The target is a polymer-forming cytoskeletal protein from Spirochaetota, and the sequence shown may be just one domain of it. The binding site runs along several of its β-strands and the loops between them. The binder is a nanobody, numbered sequentially rather than by an antibody scheme. All structures and outcomes here come from a structural model, so they are plausible predictions that no experiment has verified.

Target sequence: MSKTTITEIIESEIDTVLAEDIDFTGELKFSKSLMIKGKFDGKINADGHLFIGPNAHVKAEIKTGKLTCYGKIDGPVFAKERVELSKEAILNGDVTTPDIIIESGCKFNGRCIMDEKQQHTATSTQQQPNASQSSSTSKK

Starting nanobody: QVQLVESGGGLVQPRGSLRLSCAASGFTLDGYLVSWYRQAPGKEREMVSTILNDVIIYNYSDSVKGRFTISRDNAKNTVYLHMNSLKPEDTAVYYCNAKKGSDNPWGQGTQVTVSS

Backbone model:
């Protein structure tokens, strides 16, 4: 998928689909792709690709790999790789992610925090007294 | 005939372990939300955990969090509830439910008794 367009929802390509009549409260865990079409309240702790359908309403603290949202989210979002908000999407909450696409028409009410340290922090030790001015951390 | 049969209940001492089984016959569990519920005497039935394919949904109740694990064996068309560190308050009838659209079969339940 190019960086200028959001992922199209193709249900047959999504590993797990929670149908529109589903209304859960709790903690959701998955590692592949999952689509929510109904209601969910609680926490999402995932590594995979979360899809929020156009009629879905998710009230949750969300941690995921990728998020593609066509519906409504109330709550904070942490996405390790990317957030995509469609023109129909409503997101009420803060987003932390290194990469974001927001289509024109989206209603995003919150802060977007793009922590560059997670992309550029290559040294977790403090063992470079002489190499600190080398260009390993800032250009690439 | 569509049927869910629970098994594996019994009497166990505190801090013991049990594995409950929910076997489906007459249909496959693919695409079904399979849930374990429990009902203690005089209490309302409460959801313990749910699985859909490889996706696990945990109840918010902290009473079982970290002690009970749901899993699925597709080859045996069976869902399990692995119960560890059992306590007297876990004493209940444990029920299995499978839901997909209008299909909503229930098992008859299996008794778990944790001695005090």

At the start, the nanobody's CDR2 loop lies along target residues Glu27 to Phe30, with further contacts from CDR1, CDR3 and the framework. Each design modifies the parent, meaning the best sequence so far. All substitutions are in the nanobody.

## Design 1

What happens with Ile56→Tyr in CDR2 together with Gly101→Tyr in CDR3?

Prediction: The design scores below the parent, and the model cannot place it reliably. In the parent, Ile56 makes a backbone hydrogen bond with target Lys29, while Gly101 has no lasting contact. Either large ring might disturb its loop, but their effects cannot be separated.

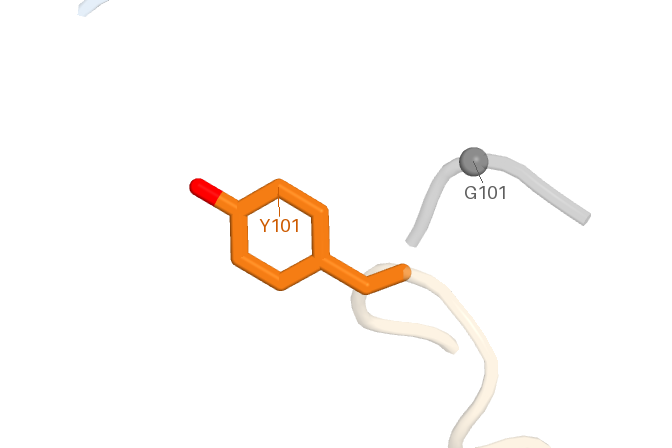
Gly101→Tyr, with no target residue near enough to draw; close-ups show the old side chain in gray, the new in orange and target residues in blue. The close-ups each come from a single predicted structure, whose polar contacts are dashed; some don't hold up in repeat predictions, and the text doesn't count them.

## Design 2

How does Ile57→His in CDR2 fare?

Prediction: It is predicted to bind worse. Ile57 rests against target Phe24 and Leu28, whereas the histidine variant finds no dependable position. A flat, polar ring probably fits these greasy neighbours less well than a branched hydrocarbon.

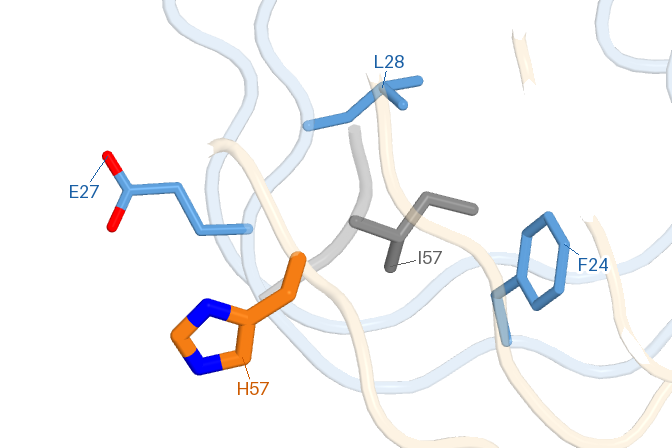
Ile57→His beside target Phe24, Glu27 and Leu28.

## Design 3

What does Val55→Glu do in CDR2?

Prediction: This design scores below the parent. Val55 nestles among target Thr16, Leu28, Phe30 and Leu34, and with glutamate the docking becomes uncertain. Burying a charge in this largely hydrophobic pocket would strip away its water with little in return.

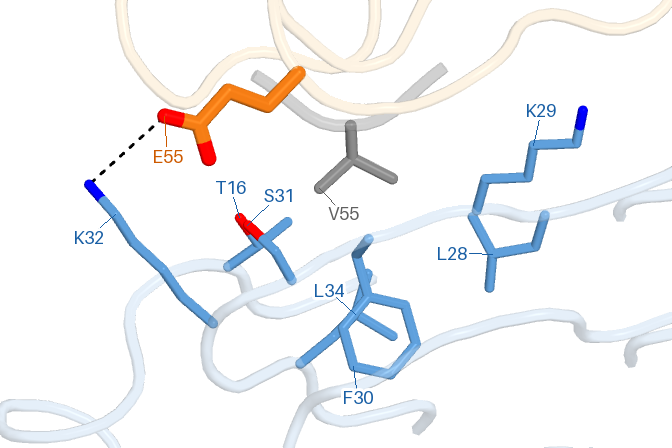
Val55→Glu with target Thr16, Leu28, Phe30, Leu34 and nearby residues.

## Design 4

And the shorter acid, Val55→Asp?

Prediction: Modelled binding is again worse, with no settled arrangement of the two proteins. Aspartate is closer to valine in size, which suggests that charge, more than length, is what troubles the pocket around target Leu28, Phe30 and Leu34.

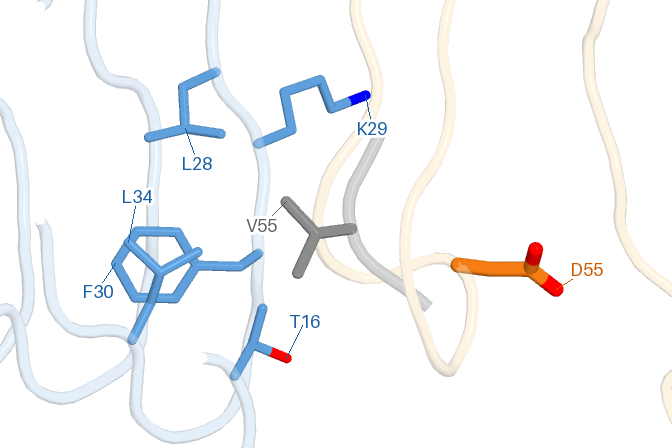
Val55→Asp laid onto the parent's pose, with target Thr16, Leu28, Phe30 and Leu34.

## Design 5

What follows from Ile56→Arg?

Prediction: The variant scores below the parent, and its placement is unreliable. Arginine could in principle keep the backbone bond to target Lys29, so the contacts do not explain the loss. Isoleucine's preference for an extended strand may matter, as may repulsion between arginine and that lysine.

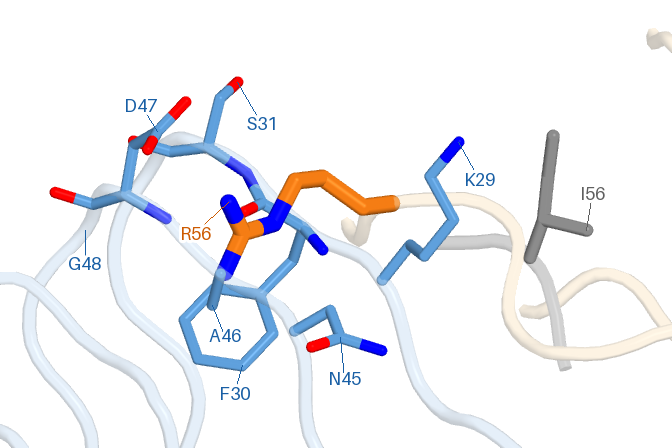
Ile56→Arg laid onto the parent's pose, near target Lys29, Phe30, Ser31 and Asp47.

## Design 6

How does Leu52→Asp in CDR2 compare?

Prediction: It scores about level with the parent, which is retained. Leucine's packing against target Thr16 gives way to a hydrogen bond with the same residue. Binder Asp54 gains bonds to the backbone of target Ser31 and Lys32 and leans on Lys32, while binder Tyr58 loses touch with target Lys29. Threonine has both a methyl and a hydroxyl, which may let it accept either partner.

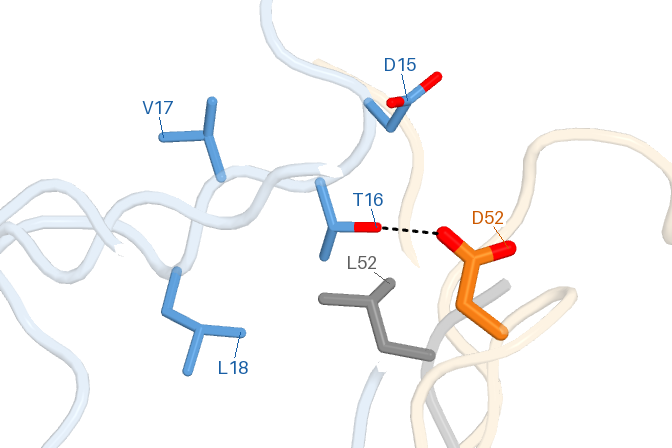
Leu52→Asp beside target Asp15, Thr16, Val17 and Leu18.

## Design 7

What is the effect of Ile57→Lys?

Prediction: The design is expected to bind worse, and no convincing complex emerges. Lysine brings a charged tip to the spot where isoleucine meets target Phe24 and Leu28. As with histidine, polarity seems unwelcome here.

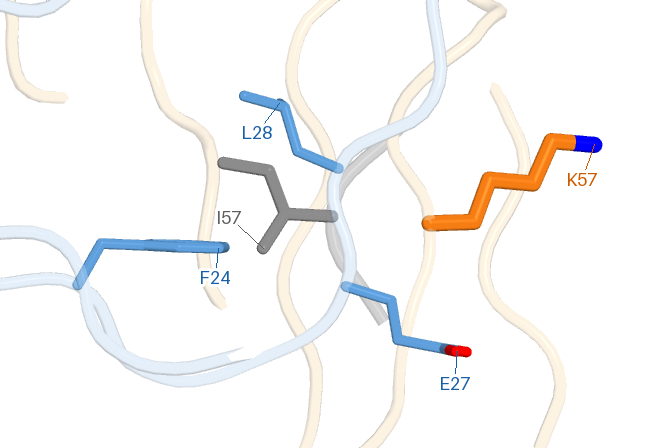
Ile57→Lys beside target Phe24, Glu27 and Leu28.

## Design 8

What happens with Leu33→Gly in CDR1?

Prediction: It scores far above the parent and replaces it. Glycine gives up leucine's contacts with target Ile22 and Phe24, and binder Thr50 also leaves Phe24. In exchange, binder Asn53 hydrogen-bonds to target Thr16 and the backbone of Asp15, and binder Asp54 bonds to the backbone of target Ser31. Removing the side chain may let CDR2 settle differently, so the benefit appears indirect.

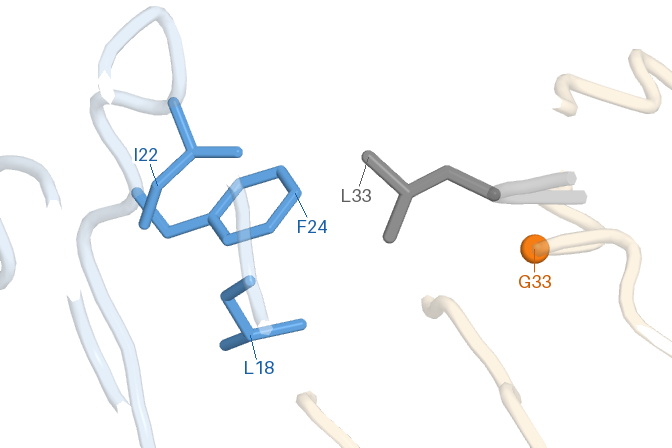
Leu33→Gly near target Leu18, Ile22 and Phe24.

## Design 9

How does Leu52→Lys fare in the Gly33 parent?

Prediction: Computed binding is far worse. Leu52 sits against target Thr16, but the lysine variant cannot be positioned with confidence. Since aspartate was tolerated earlier, lysine's length or positive charge is a likelier cause than polarity alone.

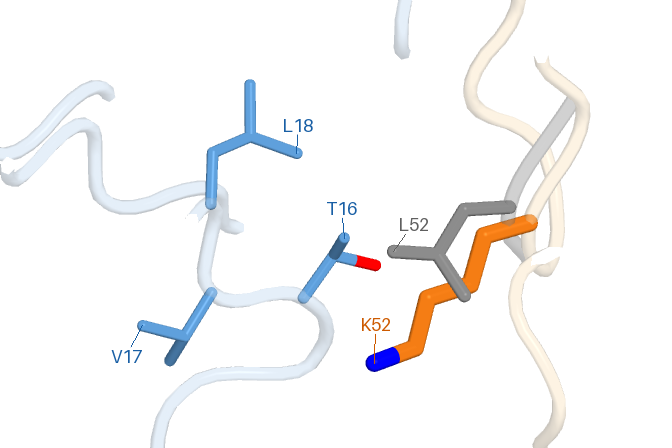
Leu52→Lys beside target Thr16, Val17 and Leu18.

## Design 10

What does Asp54→Leu do in CDR2?

Prediction: The design scores far below the parent and lacks a well-defined binding mode. In the parent, Asp54 hydrogen-bonds to target Ser31 and to the backbone of Ser31 and Lys32, while also lying against Lys32. Leucine's side chain cannot form hydrogen bonds, so a polar anchor on this target loop is probably lost.

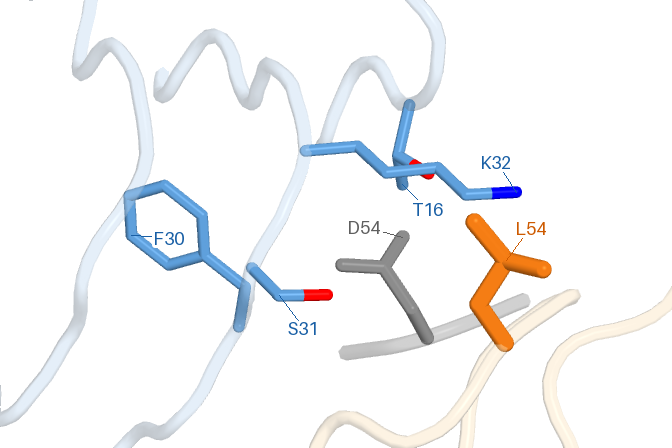
Asp54→Leu laid onto the parent's pose, with target Thr16, Phe30, Ser31 and Lys32.

## Design 11

What comes of Tyr58→Asp in CDR2?

Prediction: This design is predicted to bind better and becomes the parent. Position 58 keeps its backbone hydrogen bond with target Glu27 and adds a salt bridge to Lys29, although binder Tyr60 loses contact with target Thr25. Pairing an acid with the neighbouring lysine plausibly accounts for the gain.

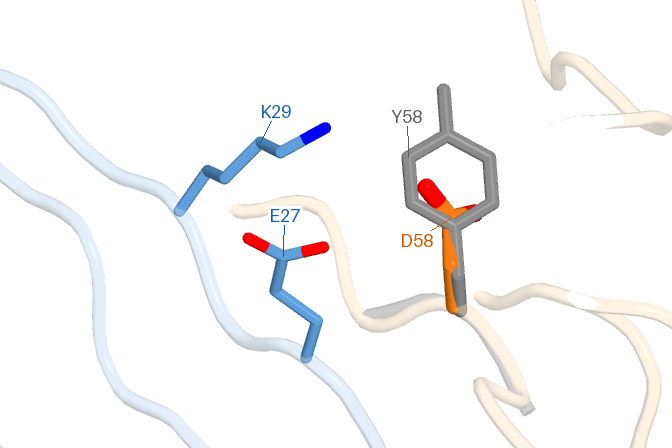
Tyr58→Asp beside target Glu27 and Lys29.

## Design 12

How does Leu52→Lys compare now that Asp58 is present?

Prediction: It scores below the parent. This time lysine keeps the packing on target Thr16 and adds a hydrogen bond to the backbone of Val17. Binder Thr50 regains target Phe24, while binder Tyr60 loses target Lys43. These contacts do not clearly explain the decline, but lysine has now fallen short in both parents.

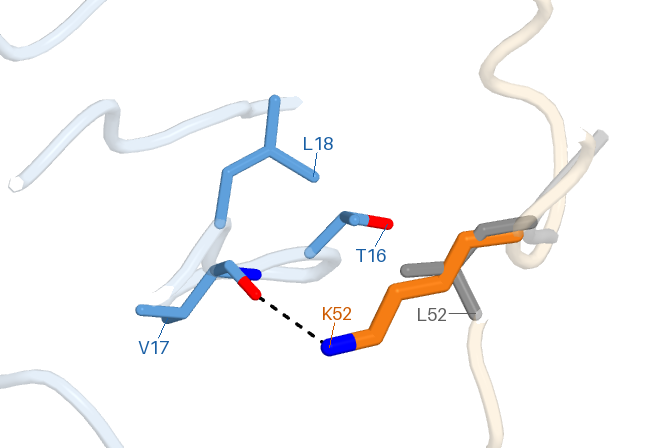
Leu52→Lys in the Asp58 parent, with target Thr16, Val17 and Leu18.

## Design 13

What happens when Gly33→Leu is combined with Asn53→Gly?

Prediction: The pair scores above the parent, and both substitutions are carried forward. The restored Leu33 meets target Phe24, as does binder Thr50. Gly53 only grazes target Thr16, giving up asparagine's bonds to it and to Asp15. Binder Asp54 now reaches target Phe30 and binder Ile57 reaches Phe40, while the salt bridge from Asp58 to target Lys29 disappears.

Perhaps a flexible glycine at either 33 or 53 lets CDR2 seat well, and placing it at 53 preserves leucine's packing. Neither substitution is tested alone in this parent, so the credit belongs to the pair.

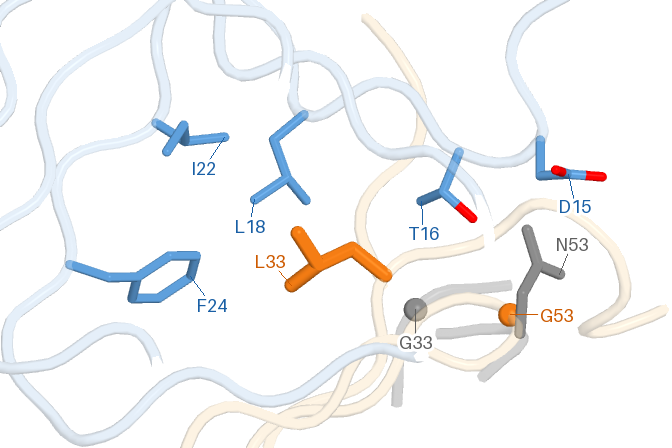
Asn53→Gly and Gly33→Leu with target Asp15, Thr16, Leu18, Ile22 and Phe24.

## Design 14

What is the effect of Leu33→Phe?

Prediction: Predicted binding is far worse. Phenylalanine keeps the contact with target Phe24 and adds Leu18, and binder Asp58 recovers its salt bridge to target Lys29. However, binder Ile57 loses target Phe40, and binder Lys99 loses its salt bridge to target Asp21. The larger ring may shift the nanobody enough to cost more than it adds.

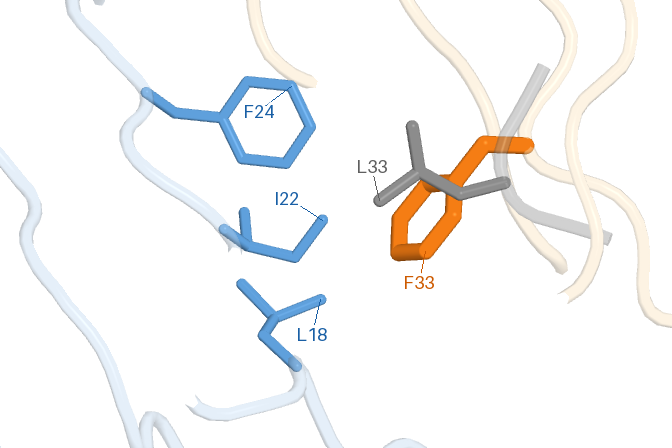
Leu33→Phe near target Leu18, Ile22 and Phe24.

## Design 15

How does Ile57→Trp fare?

Prediction: It scores far below the parent, with no trustworthy placement on the target. Ile57 fits among target Phe24, Leu28 and Phe40, where tryptophan is probably too bulky. Together with histidine and lysine, this suggests that the position selects for shape as well as hydrophobicity.

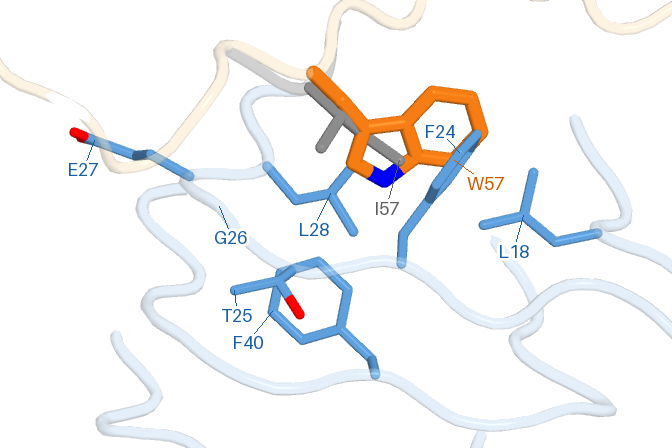
Ile57→Trp with target Phe24, Leu28, Phe40 and nearby residues.

## The resulting nanobody

Design 13 is the best overall. It scores far above the starting nanobody, and its interface is predicted with confidence. Because Leu33 is restored, it differs from the start only by Asn53→Gly and Tyr58→Asp.

Final sequence: QVQLVESGGGLVQPRGSLRLSCAASGFTLDGYLVSWYRQAPGKEREMVSTILGDVIIDNYSDSVKGRFTISRDNAKNTVYLHMNSLKPEDTAVYYCNAKKGSDNPWGQGTQVTVSS

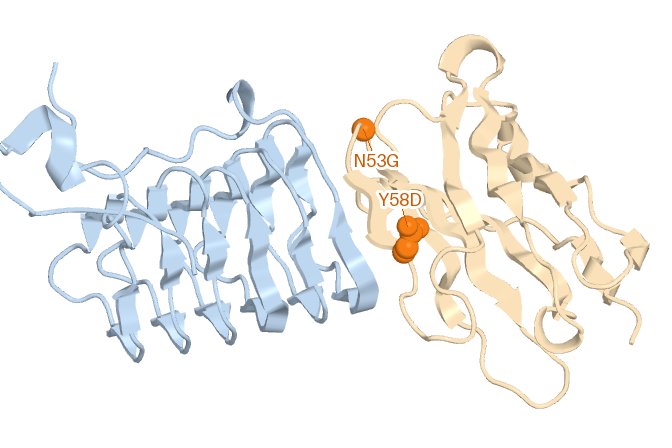
The final complex, with the target in pale blue, the nanobody in pale orange and the positions that differ from the start as orange spheres.

## What this target wants

The predictions favor an interface carried by CDR2, with binder Ile56 and Asp58 pairing backbone to backbone with target Lys29 and Glu27. Compact hydrophobic side chains suit the core: Val55 among target Thr16, Leu28, Phe30 and Leu34, and Ile57 against target Phe24, Leu28 and Phe40. Binder Asp54 supplies hydrogen bonds to the target's Ser31–Lys32 loop.

Aspartate is preferred to tyrosine at binder position 58, although its salt bridge does not always persist. Leu33 does best alongside Gly53, and position 52 accepts leucine or, in the starting background, aspartate. Binder Thr50 on target Phe24, Tyr60 on target Gly26, Gly42 and Lys43, and Lys99 paired with target Asp21 complete the interface, though none is varied here.

In the binder, the predictions argue against acids at 55, polar or oversized side chains at 57, arginine at 56, leucine at 54, lysine at 52 and phenylalanine at 33.